Scientist: The target is the PH domain of human Rho GTPase-activating protein 12: DQEKYGLLNVTKIAENGKKVRKNWLSSWAVLQGSSLLFTKTQGSSTSWFGSNQSKPEFTVDLKGATIEMASKDKSSKKNVFELKTRQGTELLIQSDNDTVINDWFKVLSSTIN

The starting nanobody, numbered sequentially along its chain, is: EVQLVESGGGLVQPGGSLRLSCAASRFTYYIIIMYWVRQAPGKGLEWVSEIIVNDGTTKYPDSVKGRFTISRDNAKNTLYLQMNSLRPEDTAVYYCAALAIRVIDLSIYIDSDYRGQGTLVTVSS

Backbone model:
């Protein structure tokens, strides 16, 4: 099992097969087994004194998923890939650092197959 | 468990410098932010620096900005605090601390309870 975590920008563009539009969110992503887990970033330094917990934002099951680099008509941002789950969730995942996004794409592609 | 061990404190004259070190180890947790806090005698904890592990972004409060520099050695998993132009009001026990992701039963939790034993810095003539 591969272990990977990092800060990614993520937005949901479909839920249960139906198009949605969500704002981009910065999220800590953790790959554990065939699951990709996201939580909200609470990026302010003051949050670690007063609020020590973050609720999980969501998880994604990678079994049966597909992944591909996103075309420009899916997003104006650079370094974006699209992840489609068997359950009908579709995400765009992005980082301004192309090495980061390419490494994530490679690892997730390996995990899916 | 995250384990943090600070070192490098001591007695220094005003205007002097010290470099604190913090050795970190991880067993089942993913450290995402490391930071330094301090506690002066009779006072509460004060945040003095942080670094985001993923991208190296640093932040400082005005009280230390320009004088303190946080850094991390990824190869040794060691956090540093370079303290320059020290003042008597910098006298405190300095703690290294971490914010970590914990994954339990496919749920993500952020845990901020990891703090070392502290290292004493005394700034006095």
């Amino acid at each position: 099992d591969q272990e990977k975590y990092g800060l990614l920008n993520v937005t949901k563009i479909a839920e249960n097969g139906k198009k949605v539009r969500k704002n981009w969110l910065s999220s800590w992503a953790v790959l554990q087994g065939s699951s990709l887990l996201f939580t909200k970033t609470q990026g302010s330094s003051t949050s670690w004194f007063g609020s020590n917990q973050s609720k999980p934002e969501f998880t994604v099951d990678l079994k049966g998923a597909t992944i591909e680099m996103a075309s420009k008509d899916k997003s104006s941002k650079k370094n974006v890939f699209e992840l489609k789950t068997r359950q009908g969730t579709e995400l765009l995942i992005q980082s301004d650092n192309d090495t980061v996004i390419n490494d994530w794409f490679k690892v997730l592609s390996s995990t899916i197959n | 468990e995250v384990q943090l061990v600070e070192s490098g404190g001591g007695l220094v004259q005003p205007g002097g410098s010290l470099r604190l070190s913090c050795a970190a180890s991880r067993f089942t947790y993913y450290i995402i932010i490391m930071y330094w806090v301090r506690q002066a005698p009779g006072k509460g904890l004060e945040w003095v620096s942080e670094i985001i592990v993923n991208d190296g972004t640093t932040k400082y409060p005005d009280s230390v900005k320009g004088r303190f520099t946080i850094s991390r050695d990824n190869a040794k998993n060691t956090l540093y605090l370079q303290m320059n132009s020290l003042r008597p009001e910098d006298t405190a026990v300095y703690y290294c601390a971490a914010l970590a992701i914990r994954v339990i039963d496919l749920s993500i939790y952020i845990d901020s309870d990891y703090r070392g034993q502290g290292t004493l810095v005394t700034v006095s003539s």

Colleague: All structures and binding effects discussed here are computed predictions, not experimental measurements.

Scientist: What does Ser107Arg/Tyr109Val do in the binder's CDR3 loop?

Colleague: The starting design has no reliable pose, so neither old residue has known partners. The variant is predicted to bind about as tightly, and its placement is also uncertain. The starting design remains the template for further mutations.

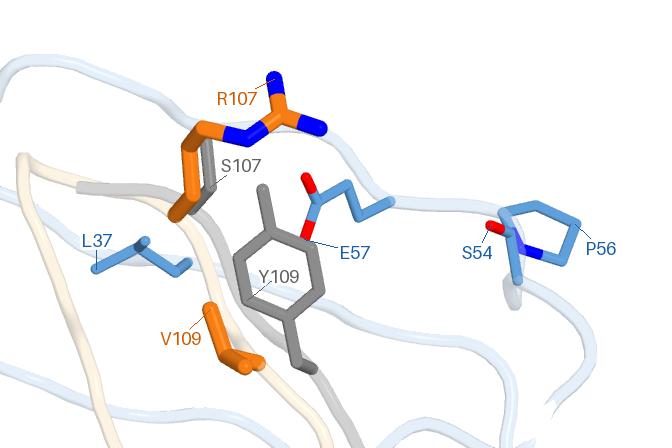
Ser107Arg/Tyr109Val, with old side chains gray, new ones orange, and target Leu37, Ser54, Pro56 and Glu57 blue. Only one of the repeated predictions is pictured each time, with dashes for its possible hydrogen bonds; some don't hold up in repeat predictions, and the text doesn't count them.

Scientist: How about Tyr35Phe/Val103Thr/Ile108Thr, which removes a CDR1 hydroxyl and makes CDR3 more polar?

Colleague: The old contacts are again unknown. This variant is predicted to bind more weakly, with no trustworthy pose to explain why.

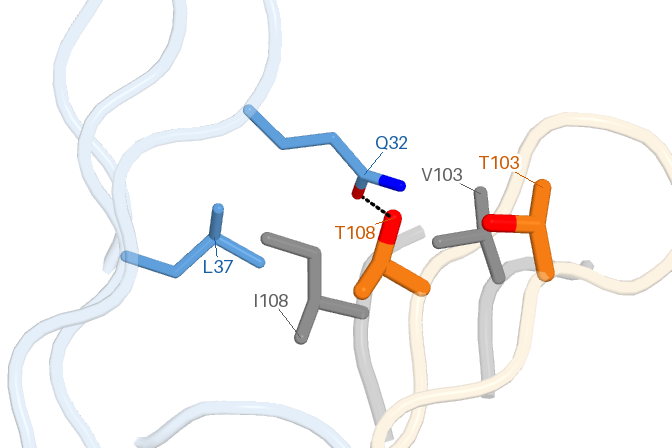
Ile108Thr/Val103Thr with target Gln32 and Leu37, the old binder overlaid on the new pose.

Scientist: And Tyr30Leu/Ile31Met/Ser112Gly, which removes an aromatic ring from CDR1 and loosens the CDR3 backbone?

Colleague: Weaker binding is predicted, so the template stays. Neither design is placed well enough to compare contacts.

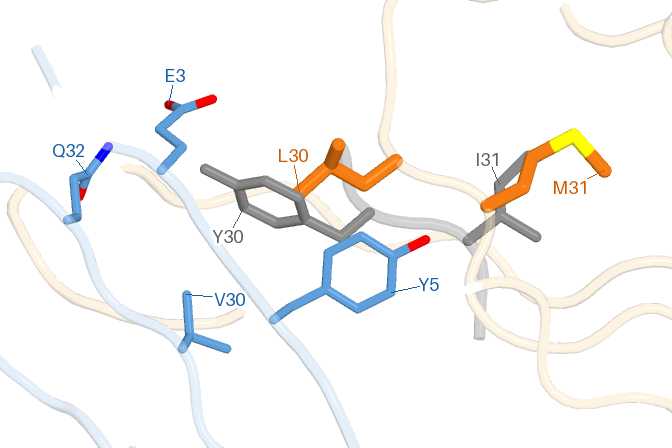
Tyr30Leu/Ile31Met with target Glu3, Tyr5, Val30 and Gln32.

Scientist: Glu50Trp/Tyr109Thr adds a large ring to CDR2 and takes one from CDR3. What happens?

Colleague: It is predicted to bind more weakly. Where these side chains sit against the target remains unresolved.

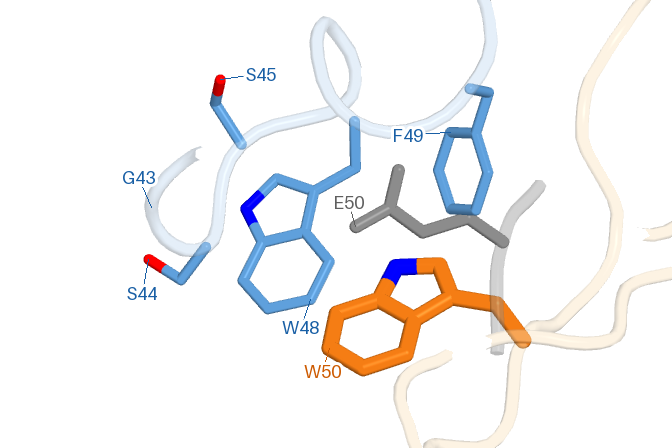
Glu50Trp with target Gly43, Ser44, Ser45, Trp48 and Phe49.

Scientist: What about Lys59His/Val103Asn, in those same loops?

Colleague: This shortens a basic side chain and swaps a hydrophobic one for an amide. The prediction is weaker binding, still without a dependable pose.

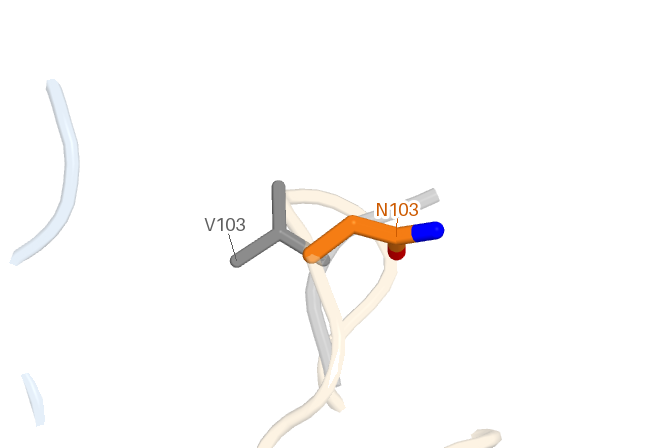
Val103Asn, the old binder overlaid on the new pose, with no target residue close enough to draw.

Scientist: Val103Leu/Ser107Gly keeps position 103 hydrophobic and adds flexibility nearby. How does it compare?

Colleague: It is expected to bind more weakly than the template. The geometry is too uncertain to suggest a cause.

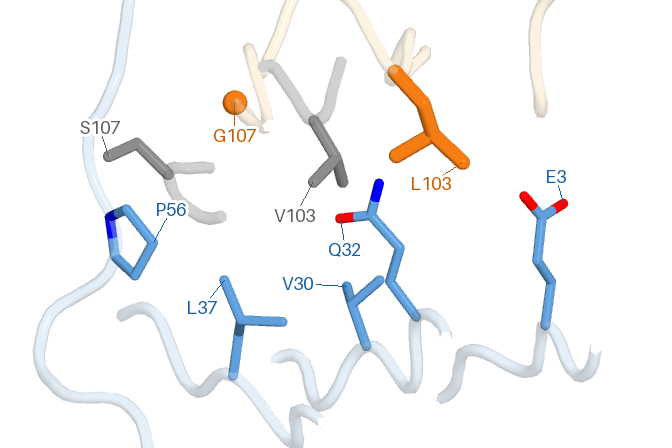
Val103Leu/Ser107Gly with target Glu3, Val30, Gln32, Leu37 and Pro56.

Scientist: And Thr28Gly/Ser112Phe, trimming CDR1 and adding bulk to CDR3?

Colleague: That is also predicted to bind more weakly, with no interpretable contacts. The starting design is still the template.

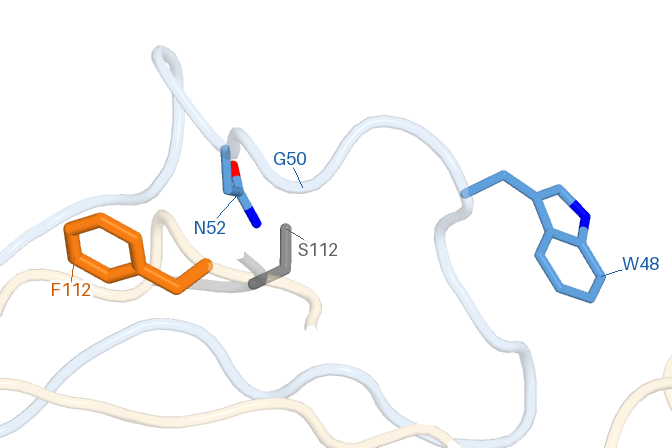
Ser112Phe with target Trp48, Gly50 and Asn52.

Scientist: What does Ile33Leu/Ile108Tyr do, in CDR1 and CDR3?

Colleague: Neither isoleucine has established partners. The variant is predicted to bind more tightly and becomes the template. It has a credible pose, with binder Leu33 against target Gly43 and binder Tyr108 against target Gln53 and Lys55. An aromatic face may suit the long stems of those polar side chains, but this round cannot separate the two mutations.

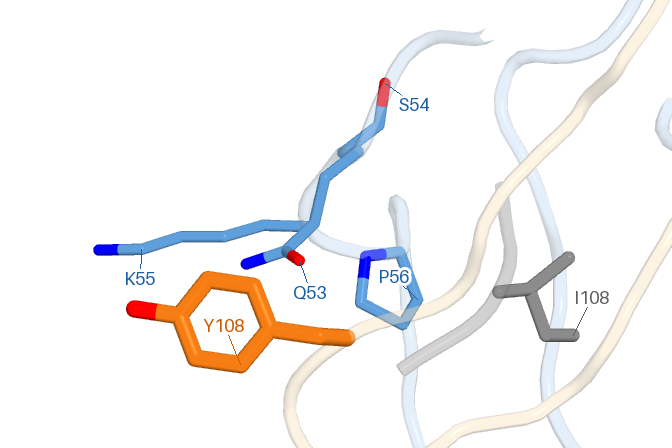
Ile108Tyr with target Gln53, Ser54, Lys55 and Pro56, the old binder overlaid on the new pose.

Scientist: From that template, what about Leu33Phe/Ile52Thr/Leu106His?

Colleague: Leu33 touches target Gly43, and CDR2's Ile52 rests on target Trp28. CDR3's Leu106 meets target Ser35 and Thr59, its backbone hydrogen-bonding to the latter. The variant is predicted to bind far more weakly and loses its defined pose. Crowding at 33 or polarity at the other sites could be responsible.

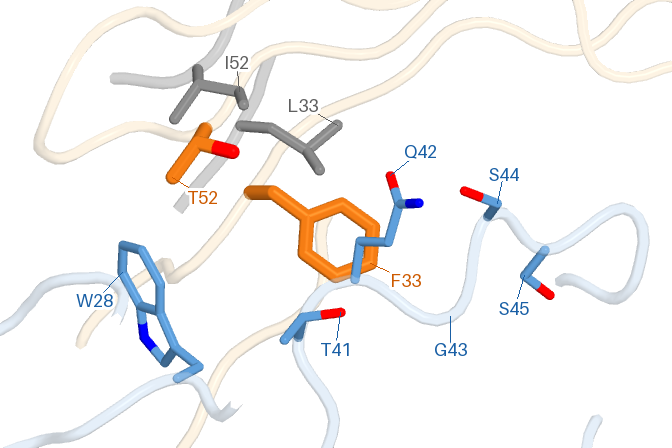
Leu33Phe/Ile52Thr with target Trp28 and Thr41 through Ser45.

Scientist: How does Tyr30Arg/Asp111Gln fare?

Colleague: Tyr30 hydrogen-bonds to target Glu3 and Gln32 and lies against Glu3, Tyr5 and Val30. CDR3's Asp111 hydrogen-bonds to target Thr41 and pairs backbones with target Asn52. Binding is predicted to be weaker, so the template stays. Arg30 forms a salt bridge with target Glu3 and still touches Tyr5, while Gln111 keeps only the backbone pairing. Binder Leu99, Ile101 and Tyr109 also lose target Thr41, and that loss, with nothing nearby replacing it, may be the cost.

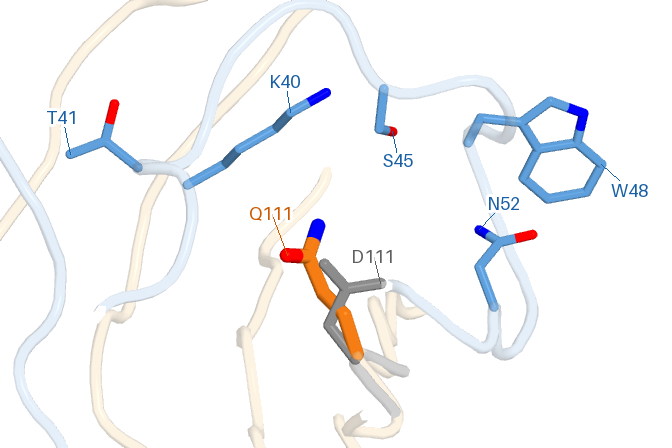
Asp111Gln with target Lys40, Thr41, Ser45, Trp48 and Asn52.

Scientist: And Ile32Phe/Tyr35Leu/Tyr108His?

Colleague: CDR1's Ile32 sits against target Tyr5 and Trp28, Tyr35 grazes target Trp48 and Phe49, and Tyr108 covers target Gln53 and Lys55. Much weaker binding is predicted, with no reliable placement. Phenylalanine may crowd the target's rings, though either smaller replacement could also matter.

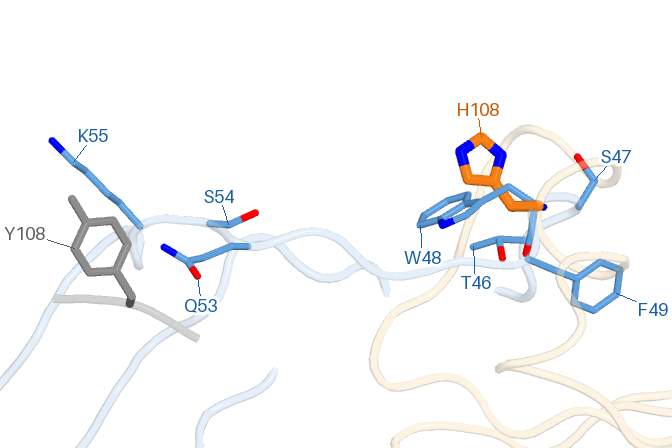
Tyr108His, the variant overlaid on the earlier pose, with target residues including Trp48, Phe49, Gln53 and Lys55.

Scientist: What happens with Arg26Asp/Ile32Phe/Ser107Trp?

Colleague: Alongside Ile32's aromatic contacts, CDR1's Arg26 brushes target Tyr5, and Ser107 skims target Ser54, Lys55 and Pro56. This variant is predicted to bind far more weakly, and its pose is uncertain. Sharing Ile32Phe with the previous round makes that mutation a suspect, without isolating it.

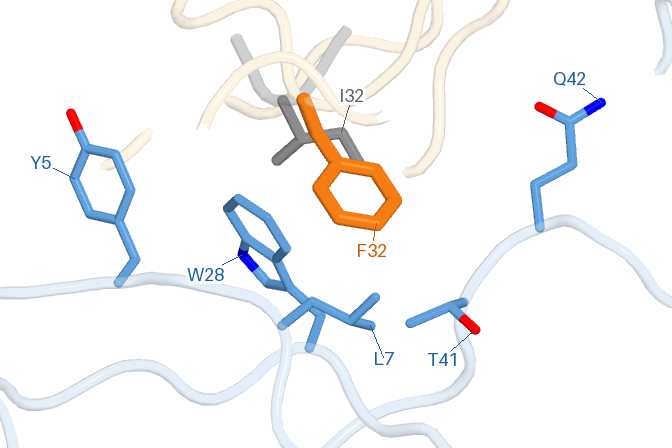
Ile32Phe with target Tyr5, Leu7, Trp28, Thr41 and Gln42.

Scientist: How about Asn54Asp/Tyr109Val?

Colleague: CDR2's Asn54 hydrogen-bonds to the backbone of target Tyr5 and touches Trp28. Tyr109 contacts target Thr39, Ser54, Lys55 and Pro56, hydrogen-bonds to the backbone of Lys40 and Thr41, and pairs backbones with Ser54. The prediction is much weaker binding, without a settled pose. Valine has no hydroxyl, and this template may be unable to compensate for the missing bonds while position 54 also changes.

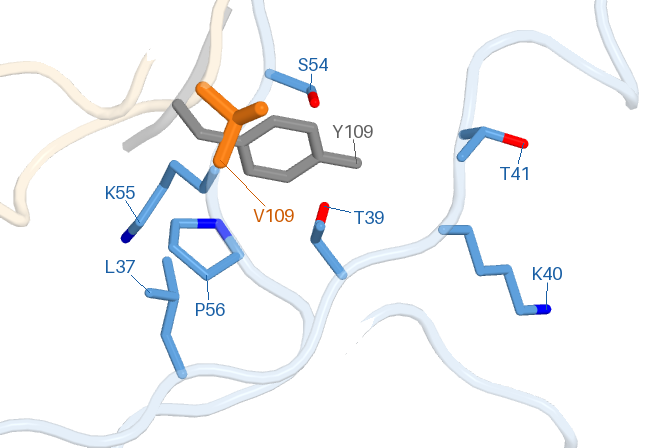
Tyr109Val with target residues including Thr39, Lys40, Thr41, Ser54 and Pro56.

Scientist: And Ile32Leu/Val103Trp?

Colleague: Ile32 lies on target Tyr5 and Trp28, while Val103 nestles against target Val30, Gln32 and Leu37. The pair is predicted to bind far more weakly, leaving the template unchanged. No new contacts can be trusted, but both replacements are hydrophobic, which suggests a problem of shape or size.

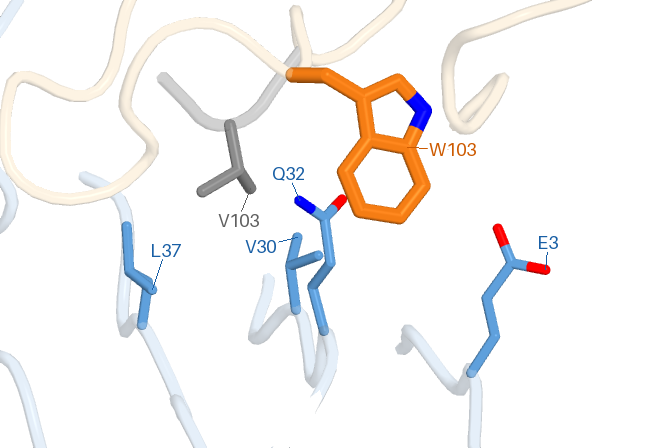
Val103Trp with target Glu3, Val30, Gln32 and Leu37, the variant overlaid on the earlier pose.

Scientist: What does Tyr35Arg/Asp111Ser do?

Colleague: Tyr35 lightly touches target Trp48 and Phe49, and Asp111 bonds to target Thr41 and Asn52. The variant is expected to bind more weakly and is set aside. Arg35 just reaches target Ser44, and Ser111 retains only the backbone pairing with Asn52. Binder Leu99, Ile101 and Tyr109 again lose target Thr41, so Asp111 may organize that patch in this template.

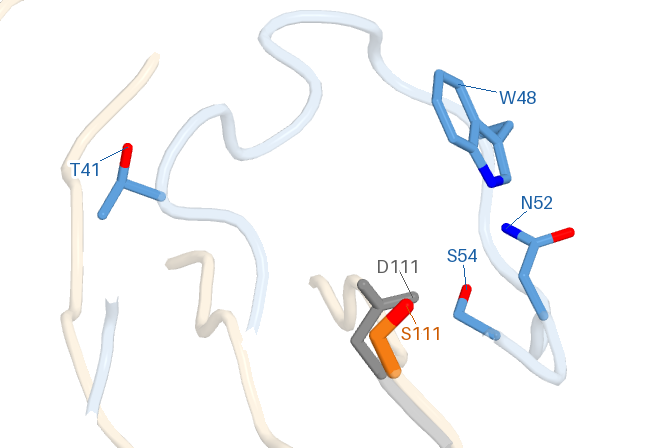
Asp111Ser with target Thr41, Trp48, Asn52 and Ser54.

Scientist: What about the combination Tyr30Arg/Tyr109Val/Asp111Gln?

Colleague: Tyr30 bonds to target Glu3 and Gln32, Tyr109 reaches the backbone of target Lys40 and Thr41, and Asp111 also holds Thr41. Replacing all three is predicted to make the nanobody bind more tightly, and this becomes the template. Arg30 forms a salt bridge with target Glu3. Val109 keeps the packing against target Thr39 and Pro56 and the backbone pairing with Ser54. Gln111 still pairs with target Asn52 and now hydrogen-bonds to the backbone of Lys40. Elsewhere, binder Ile52 shifts from target Trp28 to Leu7, and binder Leu99 from target Thr41 to Trp28.

Only Tyr109Val separates this from Tyr30Arg/Asp111Gln, so valine helps in this setting, although earlier variants containing it show no gain. The smaller residue plausibly lets glutamine reach the backbone site that tyrosine occupied.

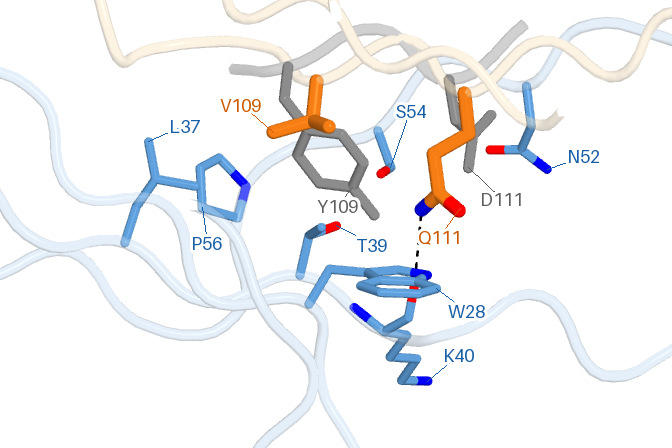
Tyr109Val/Asp111Gln with target residues including Thr39, Lys40, Asn52, Ser54 and Pro56.

Scientist: On that template, how does Asn54Asp/Tyr108Trp fare?

Colleague: Asn54 touches target Tyr5 and hydrogen-bonds to its backbone, while Tyr108 rests on target Gln53 and Lys55. Tighter binding is predicted, and both mutations are carried forward. Trp108 spans target Gln53, Ser54 and Lys55, and Asp54 touches Tyr5 without the hydrogen bond. Binder Ile52 regains target Trp28 and binder Val103 meets target Gln32, while Arg30 loses its salt bridge. The broader ring may improve packing, but neither mutation is tested alone.

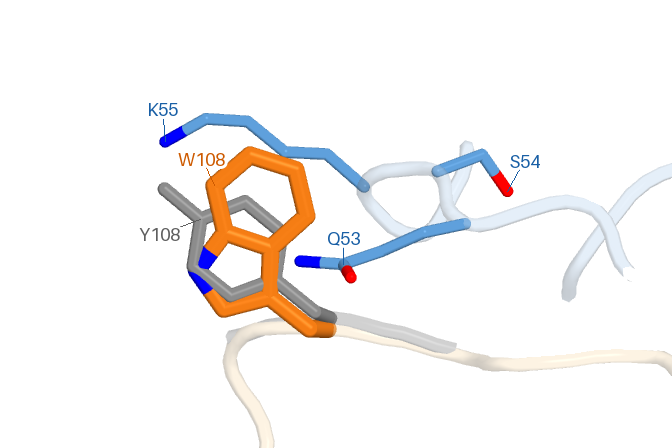
Tyr108Trp with target Gln53, Ser54 and Lys55.

Scientist: And Arg30Ile/Val109Leu?

Colleague: Arg30 leans on target Tyr5, and Val109 contacts target Thr39 and Pro56 and pairs backbones with Ser54. The variant is predicted to bind far more weakly. Both new residues keep those partners, so their own contacts do not explain the drop. Despite some gains elsewhere, binder Leu45, Leu99 and Ile101 lose target Trp48, Trp28 and Tyr5, respectively, which may reflect a wider shift in fit.

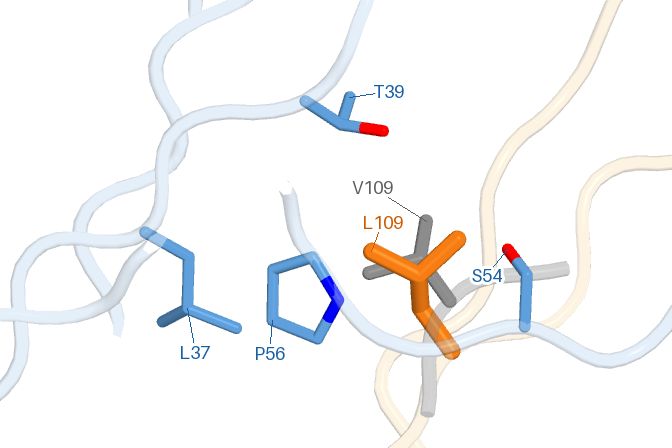
Val109Leu with target Leu37, Thr39, Ser54 and Pro56.

Scientist: Which design is best overall?

Colleague: The one carrying Tyr30Arg/Ile33Leu/Asn54Asp/Ile108Trp/Tyr109Val/Asp111Gln. It has a confidently modelled interface and is predicted to bind far more tightly than the start: EVQLVESGGGLVQPGGSLRLSCAASRFTYRIILMYWVRQAPGKGLEWVSEIIVDDGTTKYPDSVKGRFTISRDNAKNTLYLQMNSLRPEDTAVYYCAALAIRVIDLSWVIQSDYRGQGTLVTVSS

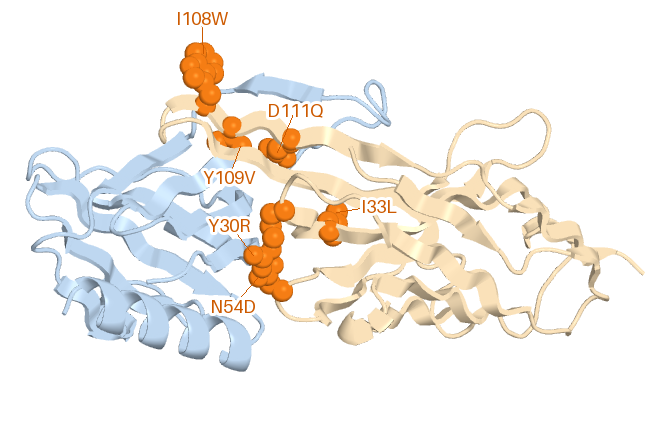
The whole final complex, with the target pale blue, the binder pale orange and side chains that differ from the start as orange spheres.

Scientist: So what does this target want from a binder?

Colleague: The predictions favor a CDR3 that pairs with the target's backbone, joining binder Val109, Gln111 and Asp113 to target Ser54, Asn52 and Gly50. Along that stretch they favor a broad aromatic at 108 over target Gln53 and Lys55, and compact valine at 109 together with glutamine at 111, which reaches target Lys40.

They also favor covering the target's aromatic residues. Binder Arg30, Ile32, Asp54 and Ile101 surround target Tyr5, and the binder's aliphatic Ile32, Leu33, Ile52 and Leu99 meet target Trp28. Binder Tyr35, Ala97 and framework Val37, Leu45 and Arg115 help cover target Trp48 and Phe49.

The predictions argue against replacing binder Ile32 or Val103, making 52 or 106 polar, or combining isoleucine at 30 with leucine at 109, though all these warnings come from grouped mutations. Positions 109 and 111 are best judged together, since replacing Asp111 is predicted to weaken binding in both variants that keep Tyr109.